Target, an XRE family transcriptional regulator from Muribaculaceae (possibly a single domain of it): MFTYKFYVKMSKNNTLMFRITNNRKKAELALGFRISEEELTDILSGSPGQKNRQLASLVFIWQGKIESIKLDLLKDMNATQDPKEIKIFT

Starting design, an 87-residue minibinder: MSEEERRRERFRRLLRENVRIMREVVEEAGAGPREEELRRQRRALREILEEIDPDDIIARIIIELVLTTNEFFLQLAREERERRRRQ

A model of the two together, with the target as the first chain:
Amino acid sequence: MFTYKFYVKMSKNNTLMFRITNNRKKAELALGFRISEEELTDILSGSPGQKNRQLASLVFIWQGKIESIKLDLLKDMNATQDPKEIKIFT
Amino acid sequence: MSEEERRRERFRRLLRENVRIMREVVEEAGAGPREEELRRQRRALREILEEIDPDDIIARIIIELVLTTNEFFLQLAREERERRRRQ
């Protein structure tokens, strides 16, 4: 199953980054926001500062989308793992 | 160059343009001046989503994140327009 991470790349002027890994492949995407590591930690723990409230909302929406996709992938795996009922009537 | 290589290059170009637009939206605050560009990008990203290999999970998730960001900023632009109409 895939994994992902939000992090701050300090060498890229504190740019908020997204990284995803699946089956030894990975990609990174700059998300266009500049925040400190401390600000991102506060957002992820549910305690964003006032200036970051909209970004915090977006981060949680992003996480919800990704987890929904993961759930859909798990449902497909479960359907495939019950082959006896599928292959009886060829 | 094969059709698959052309499609991949188009995808990379669109992502670079989208990152630029997102950075500009963030720096300008309010999203309103970029509303038309965000709609054009949403349409283009939806078309690419229909074309990619459904088993390419990384590309799918990246496109979904960018679409989510576009929808978020489009909603902010709509709310700003409605606030201005009431004032």
């Amino acid at each position: 199953m895939f994994t992902y991470k939000f992090y701050v790349k300090m060498s890229k002027n504190n740019t908020l980054m997204f990284r995803i890994t699946n089956n030894r492949k990975k990609a990174e995407l700059a998300l266009g926001f500049r925040i400190s590591e401390e600000e991102l930690t506060d957002i992820l723990s549910g305690s964003p500062g006032q200036k970051n409230r909209q970004l915090a909302s977006l981060v949680f929406i992003w996480q919800g989308k990704i987890e929904s996709i993961k759930l859909d992938l798990l449902k497909d795996m479960n359907a495939t793992q019950d082959p006896k009922e599928i292959k009886i009537f060829t | 160059m094969s059709e698959e290589e052309r499609r991949r290059e188009r995808f990379r170009r669109l992502l670079r343009e989208n990152v630029r637009i997102m950075r500009e939206v963030v720096e300008e605050a309010g999203a309103g001046p970029r509303e038309e560009e965000l709609r054009r990008q949403r349409r283009a990203l939806r078309e690419i989503l229909e074309e990619i290999d459904p088993d390419d999970i990384i590309a799918r998730i990246i496109i979904e994140l960018v679409l989510t960001t576009n929808e978020f900023f489009l909603q902010l632009a709509r709310e700003e327009r409605e606030r201005r109409r009431r004032q």

Binder helix 3 lay along a largely hydrophobic site that included target F2, F18, I20, L58, I61, W62, I66, I69 and L73. Binder helix 1 approached target F33 and R34. All structures and binding outcomes were predicted from modeled complexes, and none was measured. Each step modified the incumbent, the best design so far, which was replaced only where stated.

## Step 1: F73R

Under F73R, interaction with the target was predicted to be strongly disfavored. Binder F73, on helix 3, had only grazed target F33. Arginine hydrogen-bonded to the backbone of target G32, but binder I58 lost target K26 and binder F72 lost target I61. The hydrogen bond apparently could not compensate for placing a charge where an aromatic ring had been.

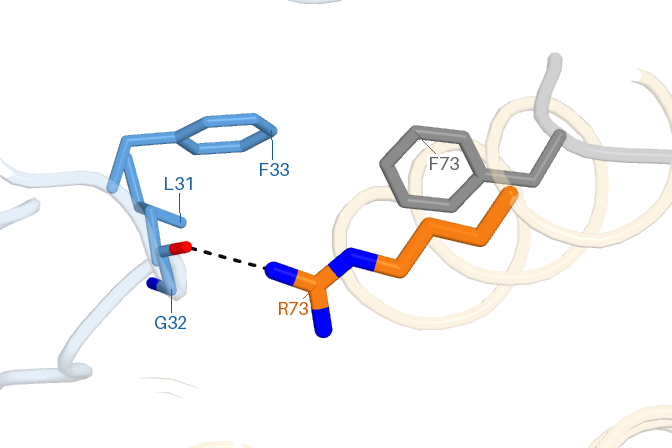
F73R near target L31, G32 and F33, with the old side chain gray, the new one orange and target residues blue. Dashes in these pictures mark polar contacts in a single prediction; the text counts only contacts that most of the models share.

## Step 2: V26N+F72W

V26N+F72W was predicted to enhance affinity and became the incumbent. On helix 1, asparagine kept valine's contact with target F33, and both packed against G32 and hydrogen-bonded to its backbone. On helix 3, tryptophan met the same target residues as phenylalanine: Q54, S57, L58 and I61. Binder I62 gained target F18, while binder L65 lost its backbone hydrogen bond to target W62 and binder T68 lost target I61. Either a polar partner for the loop backbone or a broader ring on the target helix could have helped.

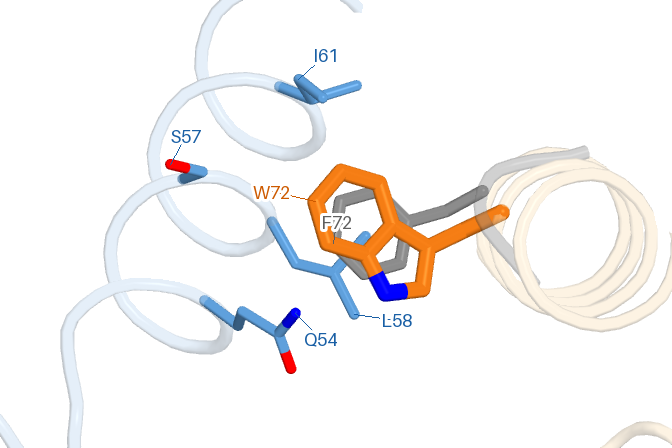
F72W beside target Q54, S57, L58 and I61.

## Step 3: W72F+F73K

The W72F+F73K variant probably bound far worse, according to the model. Restoring phenylalanine at binder position 72 kept target Q54 and L58 but gave up S57 and I61. Lysine at 73 packed against target F33, and binder E64 lost target I69. The smaller ring may have contributed, although the resemblance to step 1 suggested that a positive charge at 73 was poorly tolerated.

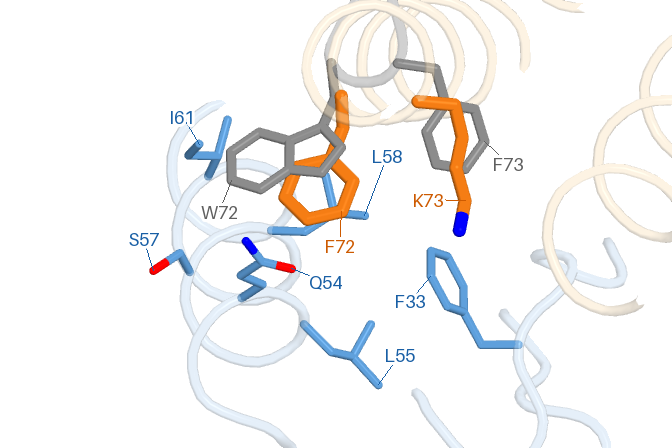
W72F+F73K with target F33, Q54, L55, S57, L58 and I61.

## Step 4: I57M+E64Q

Against I57M+E64Q, the incumbent was expected to remain by far the better binder. Binder I57, on helix 3, had packed against target F2 and L73; methionine exchanged F2 for I69. Glutamine at 64 touched target I69, as glutamate had. A new salt bridge between binder D56 and target K25 did not rescue the variant. Losing F2 was a plausible cost, but the two substitutions were not separated.

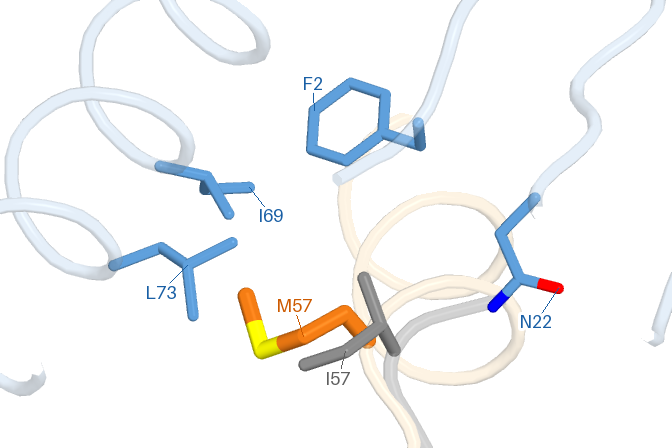
I57M among target F2, N22, I69 and L73.

## Step 5: L65K

Relative to the incumbent, L65K greatly weakened the predicted association. Binder L65, in the middle of the helix 3 interface, had nestled against target F18, W62 and I66. The lysine variant could not be placed reliably on the target, probably because burying a charge in this nonpolar pocket would strip away its water without supplying a partner.

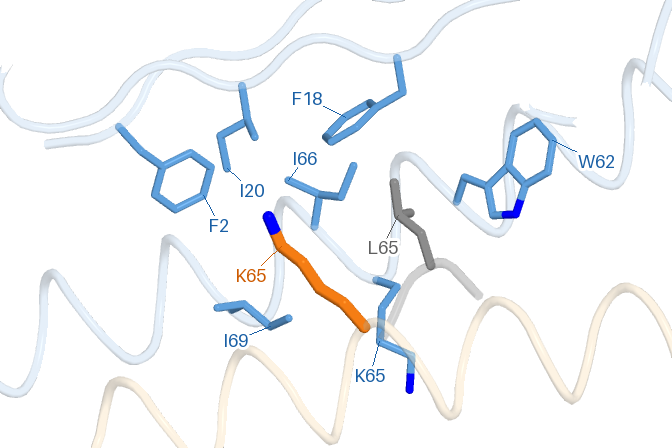
L65K laid onto the earlier design's pose, with target F2, F18, I20, W62, K65, I66 and I69.

## Step 6: I58S+V66L

I58S+V66L was computed to be unfavorable for binding. Binder I58 had spanned target I20, N22, K25 and K26, whereas serine reached only I20. Leucine at 66, like valine, merely brushed target L29. Binder N26 also lost its hydrogen bond to target G32. Reduced coverage of the target strands by the small, polar serine was the likelier cause, though it was not tested alone.

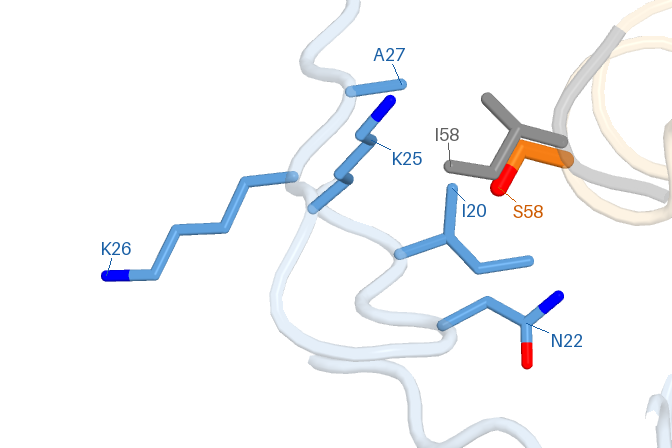
I58S against target I20, N22, K25, K26 and A27.

## Step 7: N26S+R60M

With N26S+R60M, the modeled interaction was disfavored. Serine at binder position 26 preserved the hydrogen bond to the target G32 backbone and the contact with F33, but no longer packed against G32. Binder R60, on helix 3, had hardly reached target I69, and methionine met target I88 instead. Keeping the hydrogen bond was thus insufficient, and either the shorter side chain or the lost arginine could have been responsible.

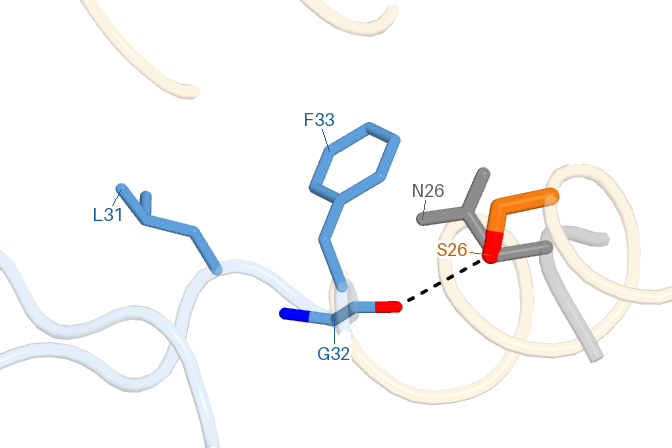
N26S next to target L31, G32 and F33.

## Step 8: L65F

L65F was predicted to reduce affinity sharply. Phenylalanine retained leucine's contacts with target F18, W62 and I66 and added F6, L29 and L31. These additions did not explain the result. One possibility was that the rigid ring crowded a pocket better matched to leucine, so that touching more residues did not mean fitting better.

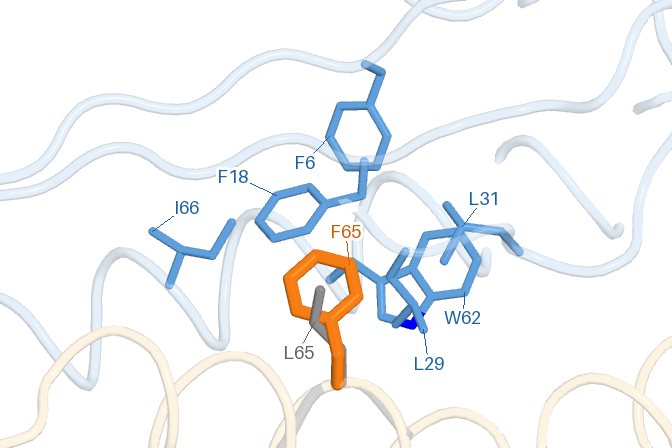
L65F among target F6, F18, L29, L31, W62 and I66.

## Step 9: L65E+T68D

The L65E+T68D variant probably bound far worse, as modeled. It put carboxylates in place of the pocket leucine and of binder T68, which had rested on target W62. No dependable binding geometry emerged. Together with step 5, this suggested that the pocket rejected charge of either sign, although the aspartate may have added to the penalty.

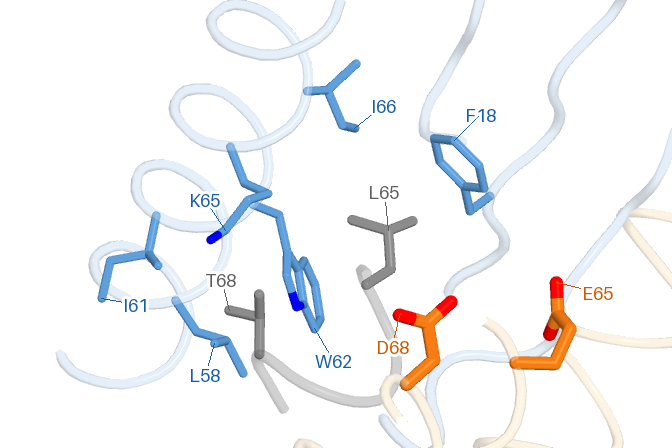
L65E+T68D laid onto the earlier design's pose, with target F18, L58, I61, W62, K65 and I66.

## Step 10: I57M+L65M

The incumbent was predicted to outperform I57M+L65M by a wide margin. Binder M57 again traded target F2 for I69. Binder M65 kept target F18 and W62, reached F6 and formed a backbone hydrogen bond to W62, but lost I66. A salt bridge also appeared between binder R60 and target D72. Both substitutions preserved hydrophobicity, so the branched shape of one or both original side chains may have mattered.

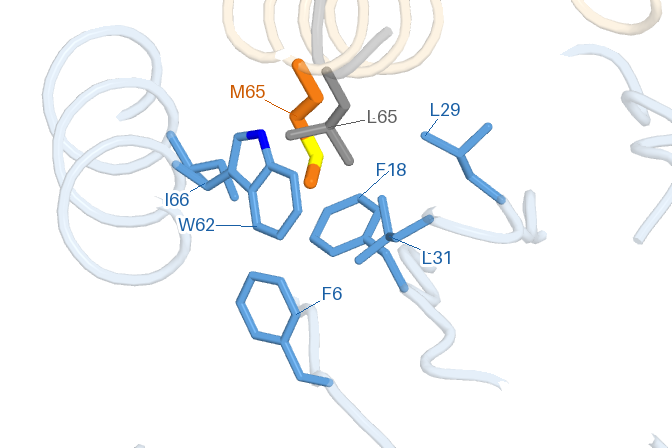
L65M with target F6, F18, L29, L31, W62 and I66.

## Step 11: I58D

Compared with the incumbent, I58D severely weakened the computed association. The packing of binder I58 on target I20, N22, K25 and K26 gave way to a complex with no reliable placement. The target lysines might seem to invite an acid, but the position appeared to need a nonpolar side chain to cover I20 and its neighbors, consistent with step 6.

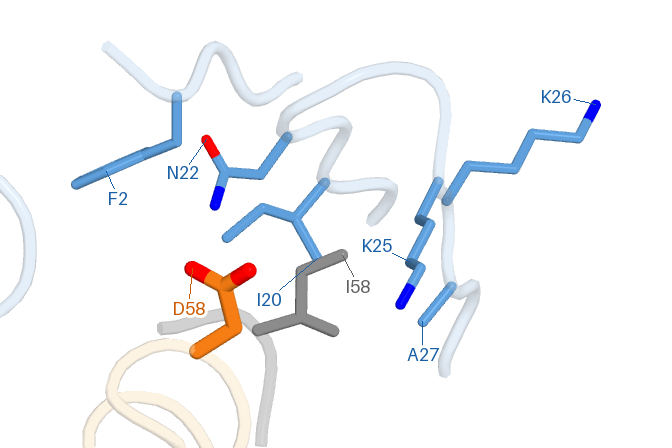
I58D laid onto the earlier design's pose, with target F2, I20, N22, K25, K26 and A27.

## Step 12: R60E

The predicted effect of R60E on binding was unfavorable. Binder R60 had made only glancing contact with target I69, and glutamate made no persistent contact. So small a difference explained little. Because arginine had paired with target D72 in step 10, reversing the charge may have removed an attraction or introduced a repulsion.

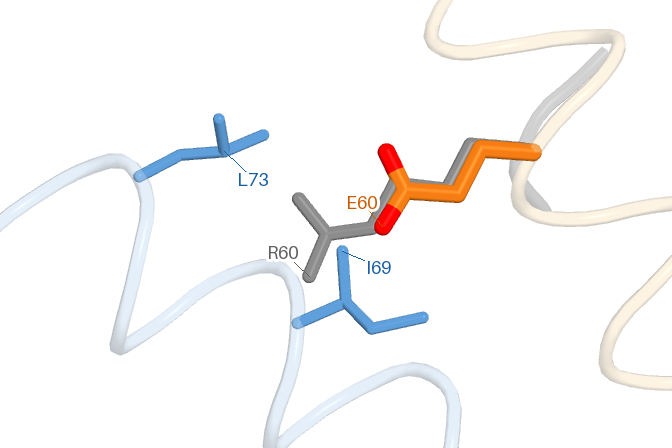
R60E near target I69 and L73.

## Step 13: I57A

Under I57A, interaction with the target was expected to be disfavored. Alanine scarcely reached target F2 and L73, both of which isoleucine had packed against. Salt bridges formed from binder D56 and R60 to target K25 and D72, respectively, but apparently did not make up for the missing hydrophobic bulk. As with methionine, close contact with F2 was lost.

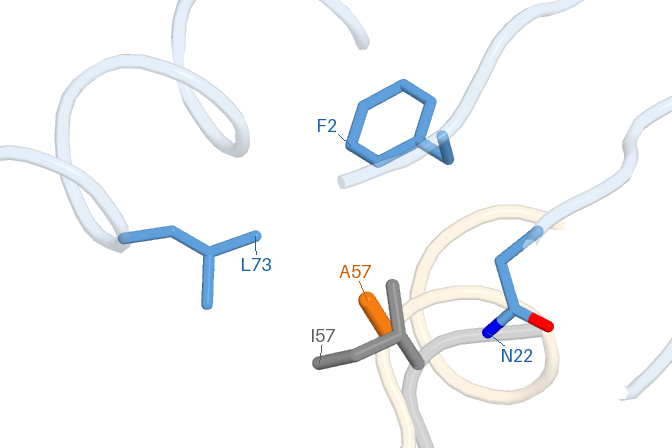
I57A beside target F2, N22 and L73.

## Step 14: L65P

L65P was modeled as a strongly affinity-reducing change. Proline touched target W62 and K65 but left F18 and I66, and the binder shifted on the target. Binder L15 and V19 gained contacts around target L29 to G32, while binder N26 lost its hydrogen bond to G32 and binder E27 its salt bridge to target R34. Proline lacks a backbone NH, and probably distorted helix 3 as well as underfilling the pocket.

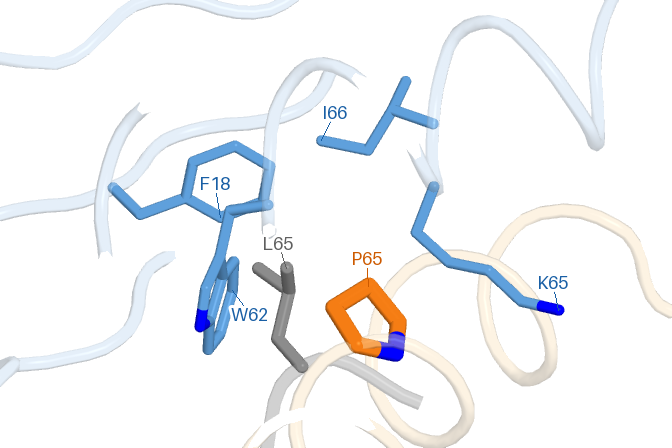
L65P with target F18, W62, K65 and I66.

## Step 15: I61F

By prediction, the I61F variant probably bound far worse. Binder I61, on helix 3, had sat among target F2, F18, I20 and I69. Phenylalanine lost F18 and extended to I66 and L73. Meanwhile, binder L65 lost target I66, and the hydrogen bond from binder N26 to target G32 disappeared. The larger ring seemed to disturb neighboring contacts, suggesting a size limit here too.

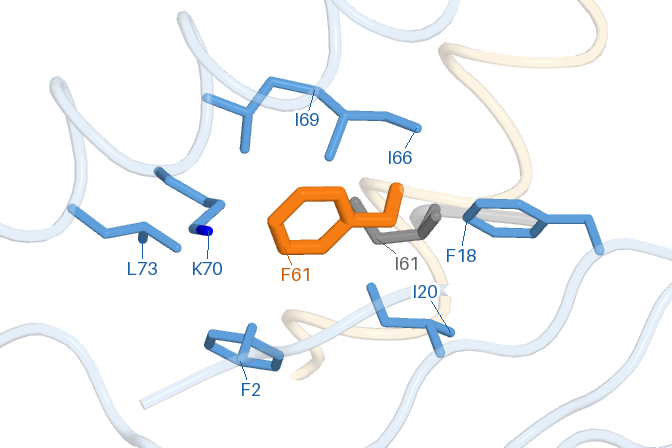
I61F among target F2, F18, I20, I66, I69, K70 and L73.

## Step 16: E27S+T69V

Set against E27S+T69V, the incumbent was computed to be much the better binder. Serine abolished the salt bridge from binder E27, on helix 1, to target R34. Valine at binder position 69, similar in shape to threonine, still packed against target W62 but had no hydroxyl to hydrogen-bond with it. Either or both of these lost polar interactions could have accounted for the drop.

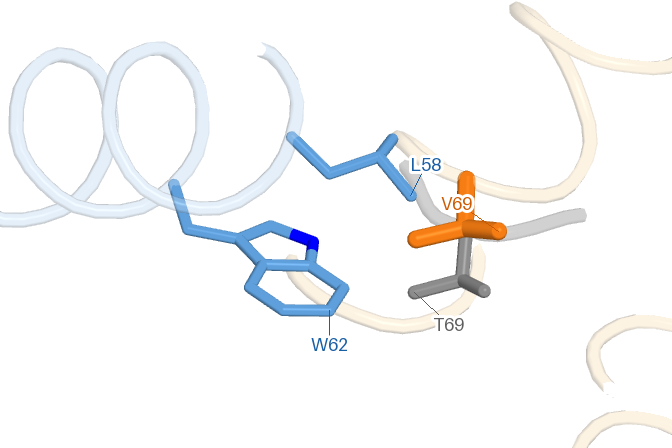
T69V beside target L58 and W62.

## Step 17: M22T

M22T strengthened the predicted association and became the incumbent. Binder M22, on helix 1, had packed against target L31, whereas threonine lay against G32 and F33. Binder R23 gained target G32, binder T68 regained target I61, and the backbone hydrogen bond from binder L65 to target W62 returned. Binder I62 and T69 lost packing on target F18 and W62, respectively, though T69 kept its hydrogen bond. The shorter side chain may have let helix 1 settle more closely against the target loop.

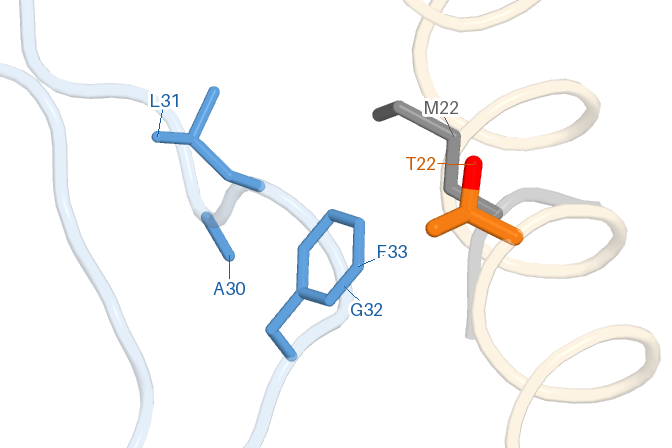
M22T against target A30, L31, G32 and F33.

## Step 18: E64Q+L76P

E64Q+L76P was predicted to be unfavorable. Glutamine at binder position 64 again preserved the contact with target I69. Binder L76 had only skimmed target Q54, and proline made no lasting contact. These minor changes left the result unexplained, although proline may have disrupted helix 3 a turn beyond W72. A cost from removing the charge at 64 could not be excluded.

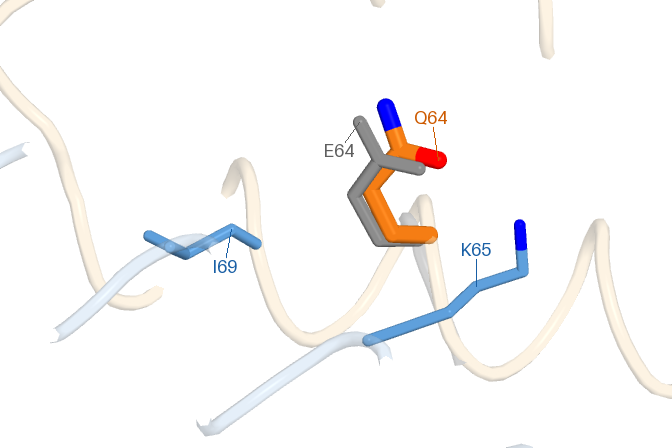
E64Q near target K65 and I69.

## Step 19: V19E

Under V19E, the predicted interaction was essentially unaffected, and the incumbent was retained. Binder V19, on helix 1, had lightly touched target L29 and A30. Glutamate packed against A30 and formed a salt bridge with target K12, while binder L15 and V66 gained target L29. This peripheral position tolerated a charge, perhaps because the new pairing offset the cost of desolvation.

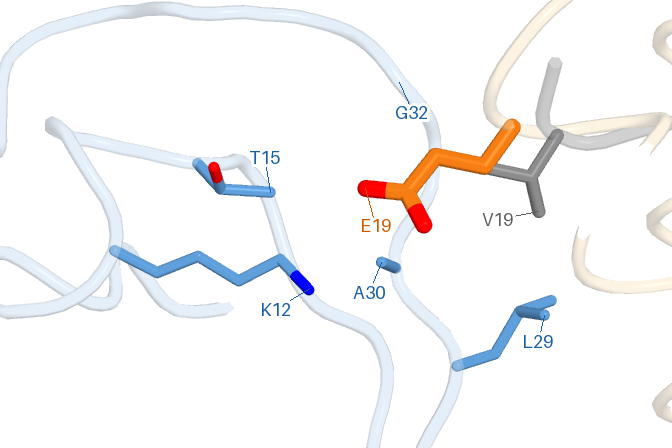
V19E with target K12, T15, L29, A30 and G32.

## Final design

The best design carried M22T+V26N+F72W. Its interface was modeled with confidence, and it was predicted to bind far better than the starting design.

Final sequence: MSEEERRRERFRRLLRENVRITREVNEEAGAGPREEELRRQRRALREILEEIDPDDIIARIIIELVLTTNEWFLQLAREERERRRRQ

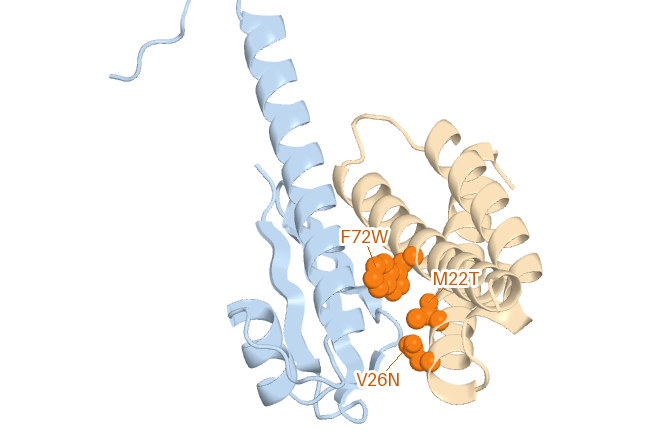
The whole final complex, with the target pale blue, the binder pale orange and side chains that differ from the start as orange spheres.

The predictions favored branched aliphatic side chains along binder helix 3: I57 on target F2 and L73, I58 on the strands around target I20, I61 among target F2, F18, I20 and I69, and L65 against target F18, W62 and I66. Beyond these, the favored arrangement had binder T68 and T69 at target W62, with T69 hydrogen-bonded, and binder W72 across target Q54, S57, L58 and I61. On helix 1, it placed compact, polar T22 and N26 at target G32 and F33, and acidic E27 at target R34. Support for binder N26, E27, T68, T69 and W72 came only from paired substitutions.

The predictions argued against charge at binder positions 58 and 65, positive charge at 73, an acid at 60, truncation at 57, phenylalanine at 61 or 65, and proline in helix 3. They favored preserving a close hydrophobic fit over adding contacts or peripheral salt bridges.